Designing a minibinder against a Paracoccus tetracycline repressor-like protein

The target is a Paracoccus protein containing a tetracycline repressor-like C-terminal domain, and the sequence used may be just one domain of it. The site is mostly helical, with aromatic and aliphatic side chains lying beside polar and charged ones.

Target sequence: MASQGNLYQTLVMAAKEHLDRTGRLPDSVAALASLAKVDLKDAQQIFASPQAIYDGLIYQGVILLNDALREGVLETDSQDPVSQLRALAEGYGEWAERNPALFRLLSEGLNQPMAEDGTLHRYTLSMRELFLRKLTEMRDLGILAKDTDLNDLLLVLHALVKGANTLFTTRSFDPWLHGDSRSSRLLTRIVFDEFINGILRSHAPVSEHAD

Starting binder, 63 residues: MDDLDKIEELYQKFKKSLSKDPSKEELDDFFDDLNEKFKNNNSLEVLSAIFAYKSKLYDKFFK

Here is the predicted structure of the unmutated complex.
Amino acid sequence: MASQGNLYQTLVMAAKEHLDRTGRLPDSVAALASLAKVDLKDAQQIFASPQAIYDGLIYQGVILLNDALREGVLETDSQDPVSQLRALAEGYGEWAERNPALFRLLSEGLNQPMAEDGTLHRYTLSMRELFLRKLTEMRDLGILAKDTDLNDLLLVLHALVKGANTLFTTRSFDPWLHGDSRSSRLLTRIVFDEFINGILRSHAPVSEHAD
Amino acid sequence: MDDLDKIEELYQKFKKSLSKDPSKEELDDFFDDLNEKFKNNNSLEVLSAIFAYKSKLYDKFFK
Repeated sequence: MASQGNLYQTLVMAAKEHLDRTGRLPDSVAALASLAKVDLKDAQQIFASPQAIYDGLIYQGVILLNDALREGVLETDSQDPVSQLRALAEGYGEWAERNPALFRLLSEGLNQPMAEDGTLHRYTLSMRELFLRKLTEMRDLGILAKDTDLNDLLLVLHALVKGANTLFTTRSFDPWLHGDSRSSRLLTRIVFDEFINGILRSHAPVSEHAD
Repeated sequence: MDDLDKIEELYQKFKKSLSKDPSKEELDDFFDDLNEKFKNNNSLEVLSAIFAYKSKLYDKFFK
């Protein structure tokens, strides 16, 4: 008799493989049970509805992303908010590369209305707060000019992340990316590096020394 | 400490104790024990967390 953990694993692996192959989650628990070769009543003990399949995969993706972000910051071993912001970006890119099916699912979910009590809604607000905290530290330390409007920077960053996510999920048919063999991780790093380096130049304090 | 916090703590301790070349059996034993320890909590959050950490270590060492 399989444990609940083993049953969950079998079902989620089938759902992720189906998502990877087709771009869609199974549209019913019965369809998932068939794909996983599991009795329907057993599958229903884990996933009561198609929404529960989605919720479970979103939660898994968020847990993996949070762990990747933590590892990225710990690896910098630095209190410097610029270095920490770069490490967060690197952690995001690595997670997206390692988890293409979950990355697609989260990216699509971020472009749709979100349930206010849902994991993805909480996640996106948590990320905004984290980025705001890092930008605030940069301004407080004089890395960014005191009059820098951090809400404008957050808007630009948000647009860049959503744009990058859209490009990566549509790259197979995007004419701009035809013949582009660069990895999603490299493309993500380009976007974040251009943002970070750009704001460091554009919002540098007025009192910088001449060389 | 709620079950998700306990699961993360056990996972981080296990990660620290791993050799550079762990076996699949070593990973399976830990995560099977973790599932057994929390078997009475059937929430999707607990099931998702345990499998998320398992899949991450499998990806790290065997992909």

All structures and effects described here are a model's predictions, plausible but never checked by experiment.

At the start, the binder's third helix lies against target Tyr8, Tyr59, Ile63 and their neighbours, while its first helix meets target Asp67, Arg70 and Glu71. Each round makes one or more swaps in the baseline, the best binder so far, and is judged against it.

What does Y53S do? It is expected to hurt badly, so the baseline stays. Binder Tyr53, in the third helix, rests against target Ile63, and with serine the model finds no reliable placement for the binder. The ring may be needed to cover that hydrophobic spot or to support the binder's fold.

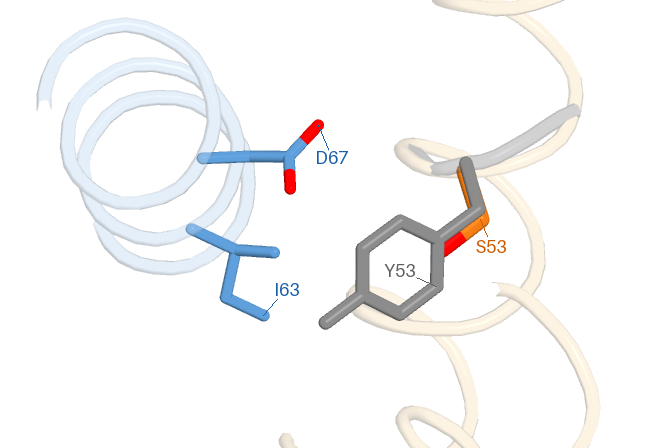
Y53S laid onto the earlier pose near target Ile63 and Asp67, with the old side chain gray, the new one orange and target residues blue. Throughout, dashed lines are the polar contacts of just the one model drawn; the text follows the consensus of the predictions, so the two can differ.

How does S48N+K56N fare? The pair is expected to hurt greatly and is dropped. Binder Ser48 hydrogen-bonds to target Tyr8 and the Gly56 backbone, while binder Lys56 forms salt bridges with target Asp67 and Glu71. With the asparagines, the pose becomes uncertain. Either added bulk at 48 or lost charge at 56 could be responsible.

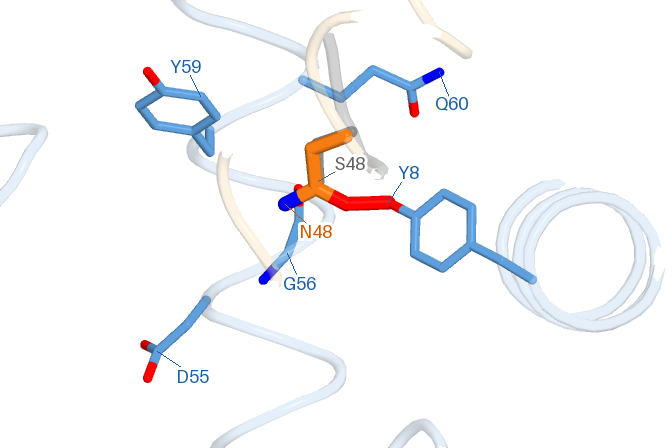
S48N beside target Tyr8, Gly56, Tyr59 and Gln60.

What about E8G+F51E? Little change is expected, and neither swap is kept. Binder Gly8 loses the glutamate's salt bridge to target Arg70. Binder Glu51 still touches target Tyr8 and Gln9 but gives up Val12, Met13 and Gln60. The contacts do not explain why these losses cost so little.

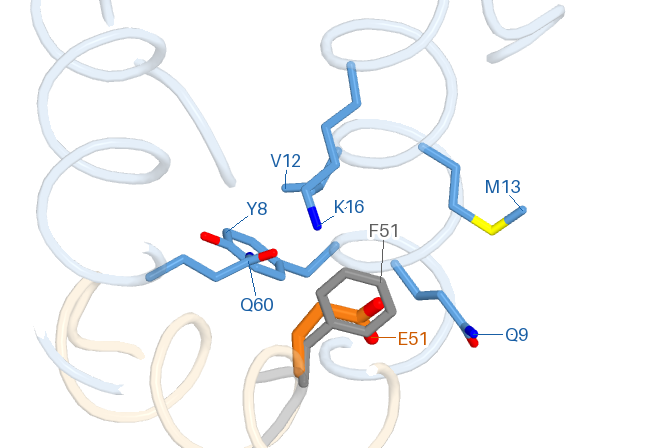
F51E among target Tyr8, Gln9, Val12, Met13 and Gln60.

Does K15M change the picture? It is expected to be neutral, and the baseline stands. Binder Lys15 pairs with target Glu71, whereas methionine finds no lasting partner. That salt bridge appears dispensable, as ion pairs exposed to water often are.

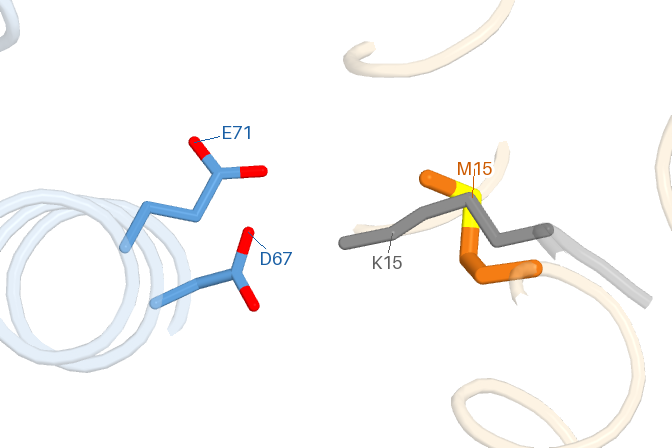
K15M near target Asp67 and Glu71.

What comes of L47A+K56Q? These swaps are expected to hurt severely and are set aside. Binder Leu47 lies against target Gln4 and Tyr8, and alanine has much less surface to offer. Glutamine at 56 removes the positive charge facing target Asp67 and Glu71. No dependable pose emerges, and the two effects cannot be separated.

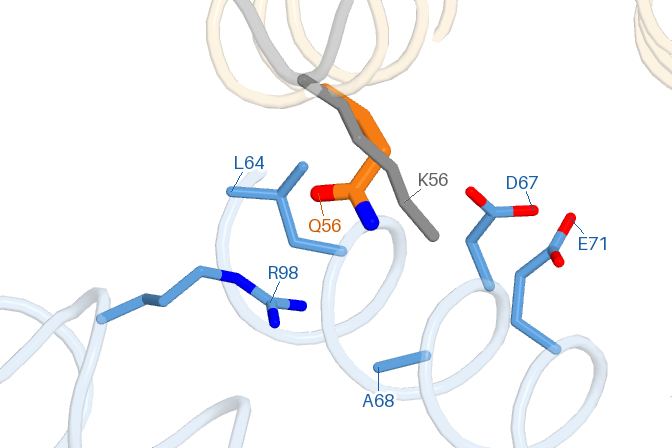
K56Q near target Leu64, Asp67 and Glu71.

And F51Y? This swap is expected to help and enters the baseline. Binder Tyr51 keeps the ring's contacts with target Tyr8, Gln9, Val12 and Gln60, though not Met13. A hydroxyl may suit this partly polar patch, but no new hydrogen bond appears to account for the gain.

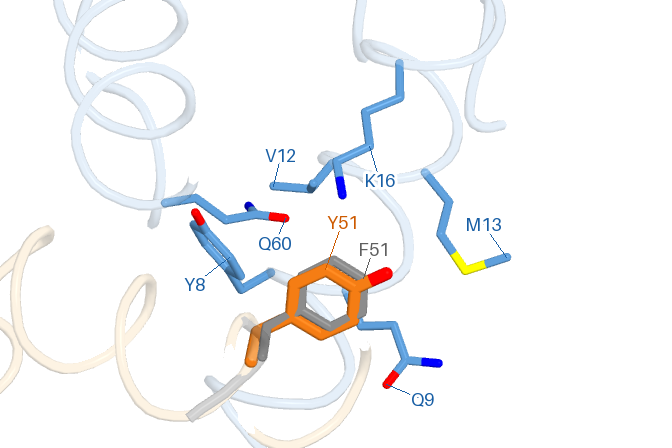
F51Y among target Tyr8, Gln9, Val12, Met13 and Gln60.

What follows from Q12Y+N42A? Together they are expected to help, and both carry forward. Binder Tyr12 preserves the hydrogen bond to target Asp67 and adds packing against Arg70, while loop position 42 only grazes target Gln4 before and after. Binder Leu4 lets go of target Tyr59, and binder Tyr11 loses its bond to target Asp67. A ring against arginine is a plausible source of the gain, though this round does not isolate it.

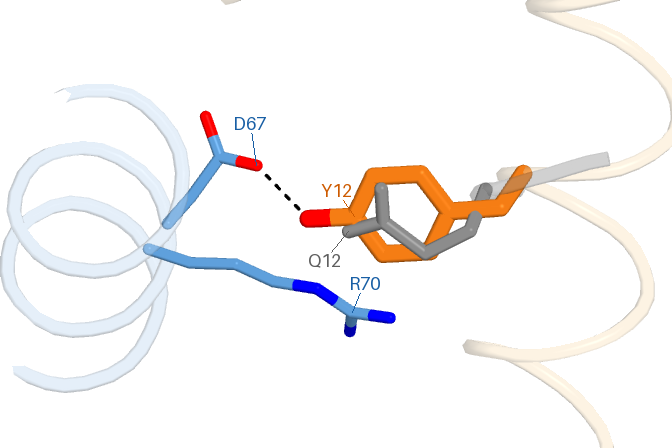
Q12Y beside target Asp67 and Arg70.

How does the binder take A52F+K56I? The combination is expected to hurt a great deal and is discarded. Binder Ala52 nestles against target Gln60, Ile63 and Leu64, where phenylalanine may not fit, and isoleucine cannot replace the salt bridges of binder Lys56. The model cannot place this variant with any certainty.

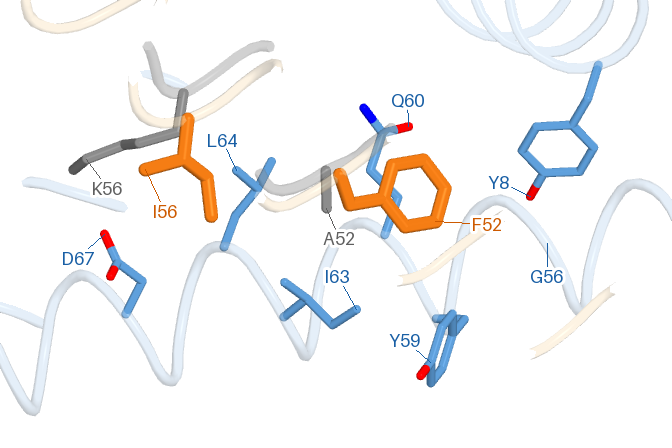
A52F+K56I near target Gln60, Ile63, Leu64 and Asp67.

What is the effect of Y12D+K15H? It is expected to make little difference, so binder Tyr12 and Lys15 remain. Binder Asp12 gains a salt bridge to target Arg70 but sits near the like charge of target Asp67, and binder His15 scarcely reaches target Glu71. Binder Glu8 also settles against target Arg70. The gains and losses may roughly cancel.

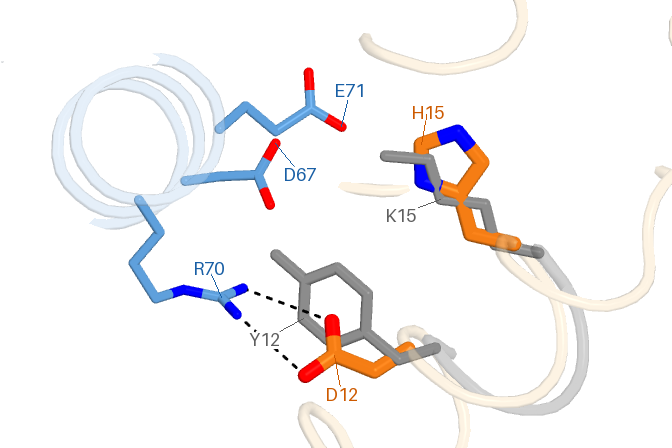
Y12D+K15H facing target Asp67, Arg70 and Glu71.

Where does S48Q+A52F lead? The pair is expected to hurt sharply, leaving the baseline as it is. Binder Ser48 and Ala52 are small residues lying close against the target helix that bears Tyr59, Gln60 and Ile63. Enlarging both leaves no trustworthy pose, probably because the helices can no longer approach closely.

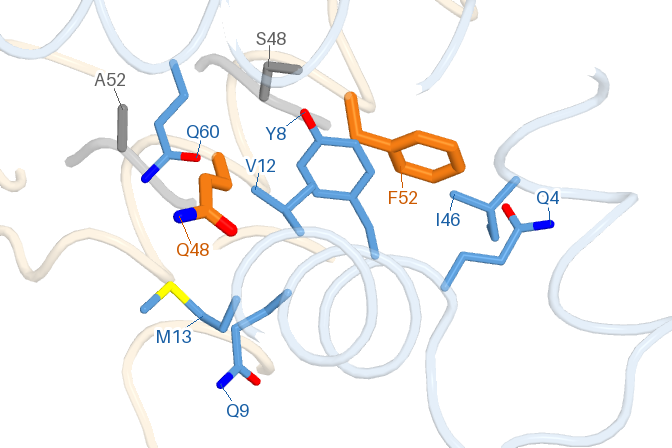
S48Q+A52F with target Tyr8, Gln9, Val12 and Gln60.

What happens with A42G+L44P? This round is expected to hurt heavily and is not carried forward. Binder Leu44 spreads across target Phe47, Ala52, Asp55, Gly56 and Tyr59, whereas proline merely brushes target Tyr8. New contacts elsewhere, such as binder Leu47 with target Ile46, do not compensate. Lost hydrophobic packing is a likely cause, although glycine may also loosen the binder's loop.

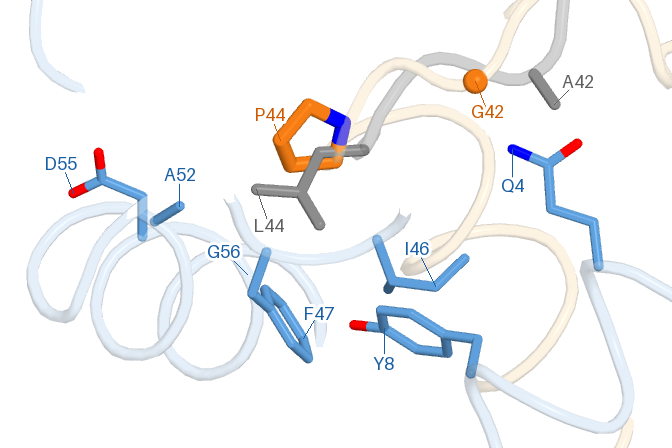
A42G+L44P near target Gln4, Tyr8, Phe47 and Ala52.

How about Y11R+L47Y? It is expected to hurt substantially, and the baseline holds. Binder Tyr47 keeps leucine's partners and adds a hydrogen bond to target Gln4, while position 11 stays at the fringe of target Asp67. However, binder Tyr12 loses its hold on target Asp67 and Arg70, which suggests that one or both swaps disturb the seating of the first helix.

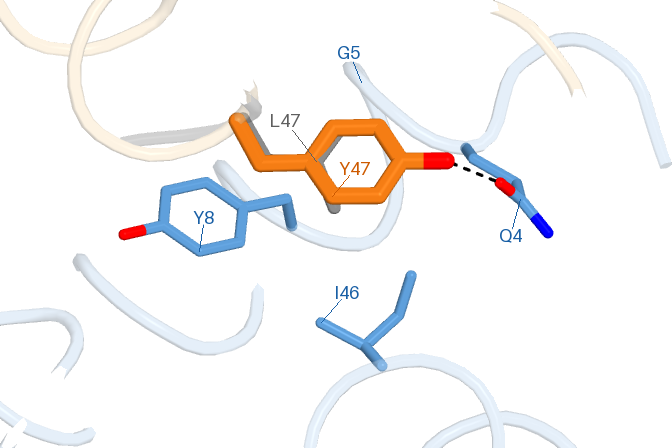
L47Y beside target Gln4, Gly5, Tyr8 and Ile46.

What does E9L+A49L bring? The swaps are expected to help, and both join the baseline. Binder position 9 has no stable target contact either way, while Leu49 meets target Ile63 with more hydrophobic surface than alanine has. Binder Asp2 and Asp5 now form salt bridges with target Arg122, and binder Leu4 leans on it. Some contacts lapse, including the bridge from binder Glu8 to target Arg70. Fuller packing and a reseated first helix may explain the gain, but neither swap can take sole credit.

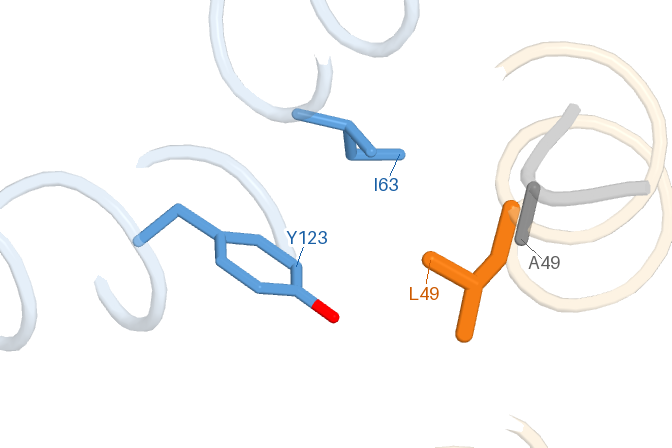
A49L near target Ile63 and Tyr123.

What does S48N do alone? It is expected to hurt badly, so serine stays. Binder Asn48 retains the hydrogen bond to target Tyr8 and adds bonds to target Gln60 and the Gly56 backbone, while binder Leu44 slips off that glycine. The richer contacts do not explain the result, though the larger side chain may strain a tight space.

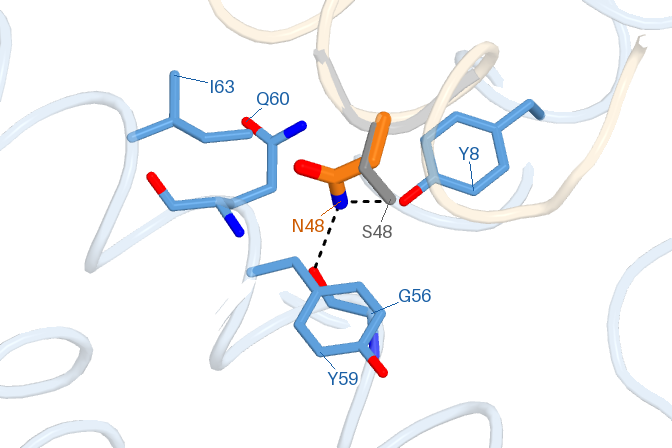
S48N among target Tyr8, Gly56, Tyr59, Gln60 and Ile63.

Does K39Y matter? It is expected to hurt and is left out. Lysine and tyrosine at this binder loop position both only skim target Gln4, so the contacts offer no explanation.

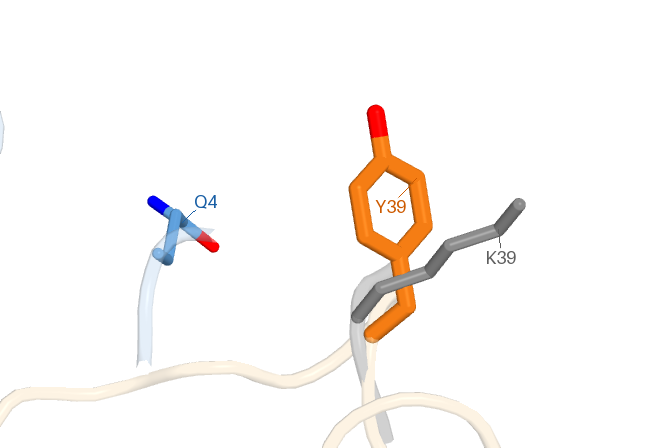
K39Y near target Gln4.

How does L4F+E45K turn out? These swaps are expected to hurt, and neither is adopted. Binder Phe4 gives up leucine's contact with target Arg122. Binder Lys45 still lies on target Tyr59 but brings positive charge near that arginine, whose bridges to binder Asp2 and Asp5 disappear. Binder Glu8 trades target Tyr123 for Arg70. Repulsion, a poorly fitting ring or both may be at work.

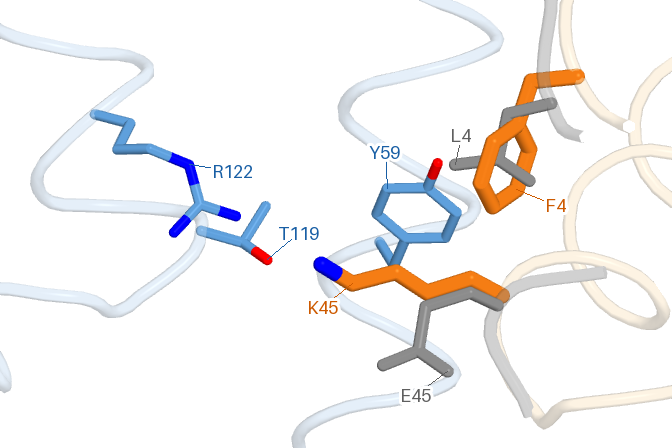
L4F+E45K near target Tyr59, Thr119 and Arg122.

And D2E? It is expected to leave things about level, so aspartate remains. Binder Glu2 loses the salt bridge to target Arg122, while binder Glu45 gains contact with target Gly118 and hydrogen bonds to Thr119, perhaps an even exchange.

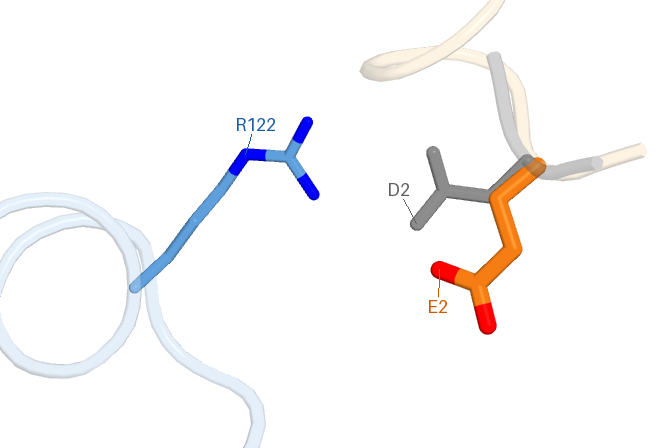
D2E near target Arg122.

What results from N35Y+Y51P? The pair is expected to hurt greatly and is not kept. Binder Pro51 touches target Asn6 and Gln9 but loses Tyr8, Val12 and Gln60. Binder position 35, formerly just grazing target Gly5, now rests on Ser3. The pose moves, and despite some new contacts, binder Leu44 leaves target Phe47, Gly56 and Tyr59. Proline probably distorts the third helix, though Tyr35 may contribute.

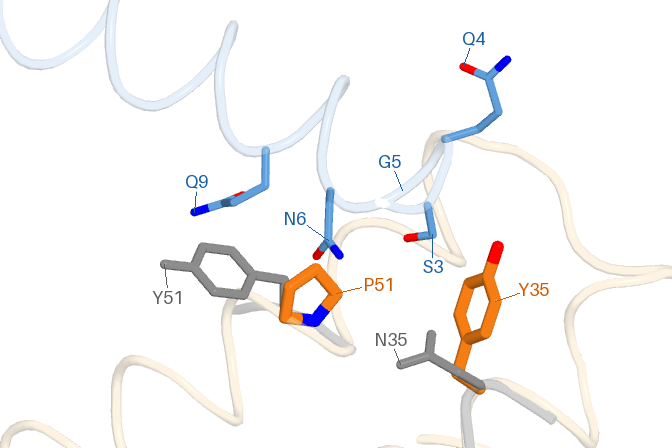
N35Y+Y51P near target Ser3, Gly5, Asn6 and Gln9, with the old binder laid onto the new pose.

The best design overall carries E9L+Q12Y+N42A+A49L+F51Y. It is predicted to be far better than the start, and its interface is modelled with confidence.

Final binder: MDDLDKIELLYYKFKKSLSKDPSKEELDDFFDDLNEKFKNNASLEVLSLIYAYKSKLYDKFFK

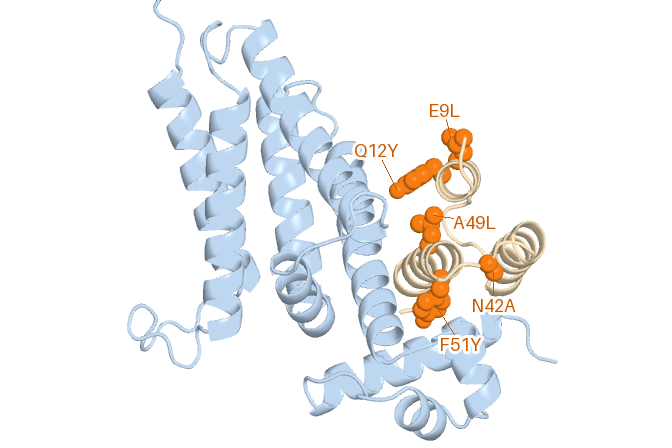
The whole final complex, with the target pale blue, the binder pale orange and side chains that differ from the start as orange spheres.

What does this target want from a binder? The predictions favor a closely seated third helix, with hydrophobic Leu44, Leu47 and Leu49 covering target Tyr8, Phe47, Tyr59 and Ile63. They favor small residues at binder 48 and probably 52, and tyrosine at 51 and 53. Binder Lys56 complements target Asp67 and Glu71, although it is only ever replaced alongside another swap. Along the first helix, the favored design sets Tyr12 against target Asp67, and Leu4 and acidic side chains near target Arg122. The individual salt bridges from binder 2, 8 and 15 appear negotiable.

The clearest swaps to avoid are asparagine at binder 48, serine at 53 and, less severely, tyrosine at 39. Paired swaps also argue against proline in the third helix, bulk at 52, a neutral residue at 56 and positive charge near target Arg122. At this site, the predictions seem to reward a close fit more than extra hydrogen bonds.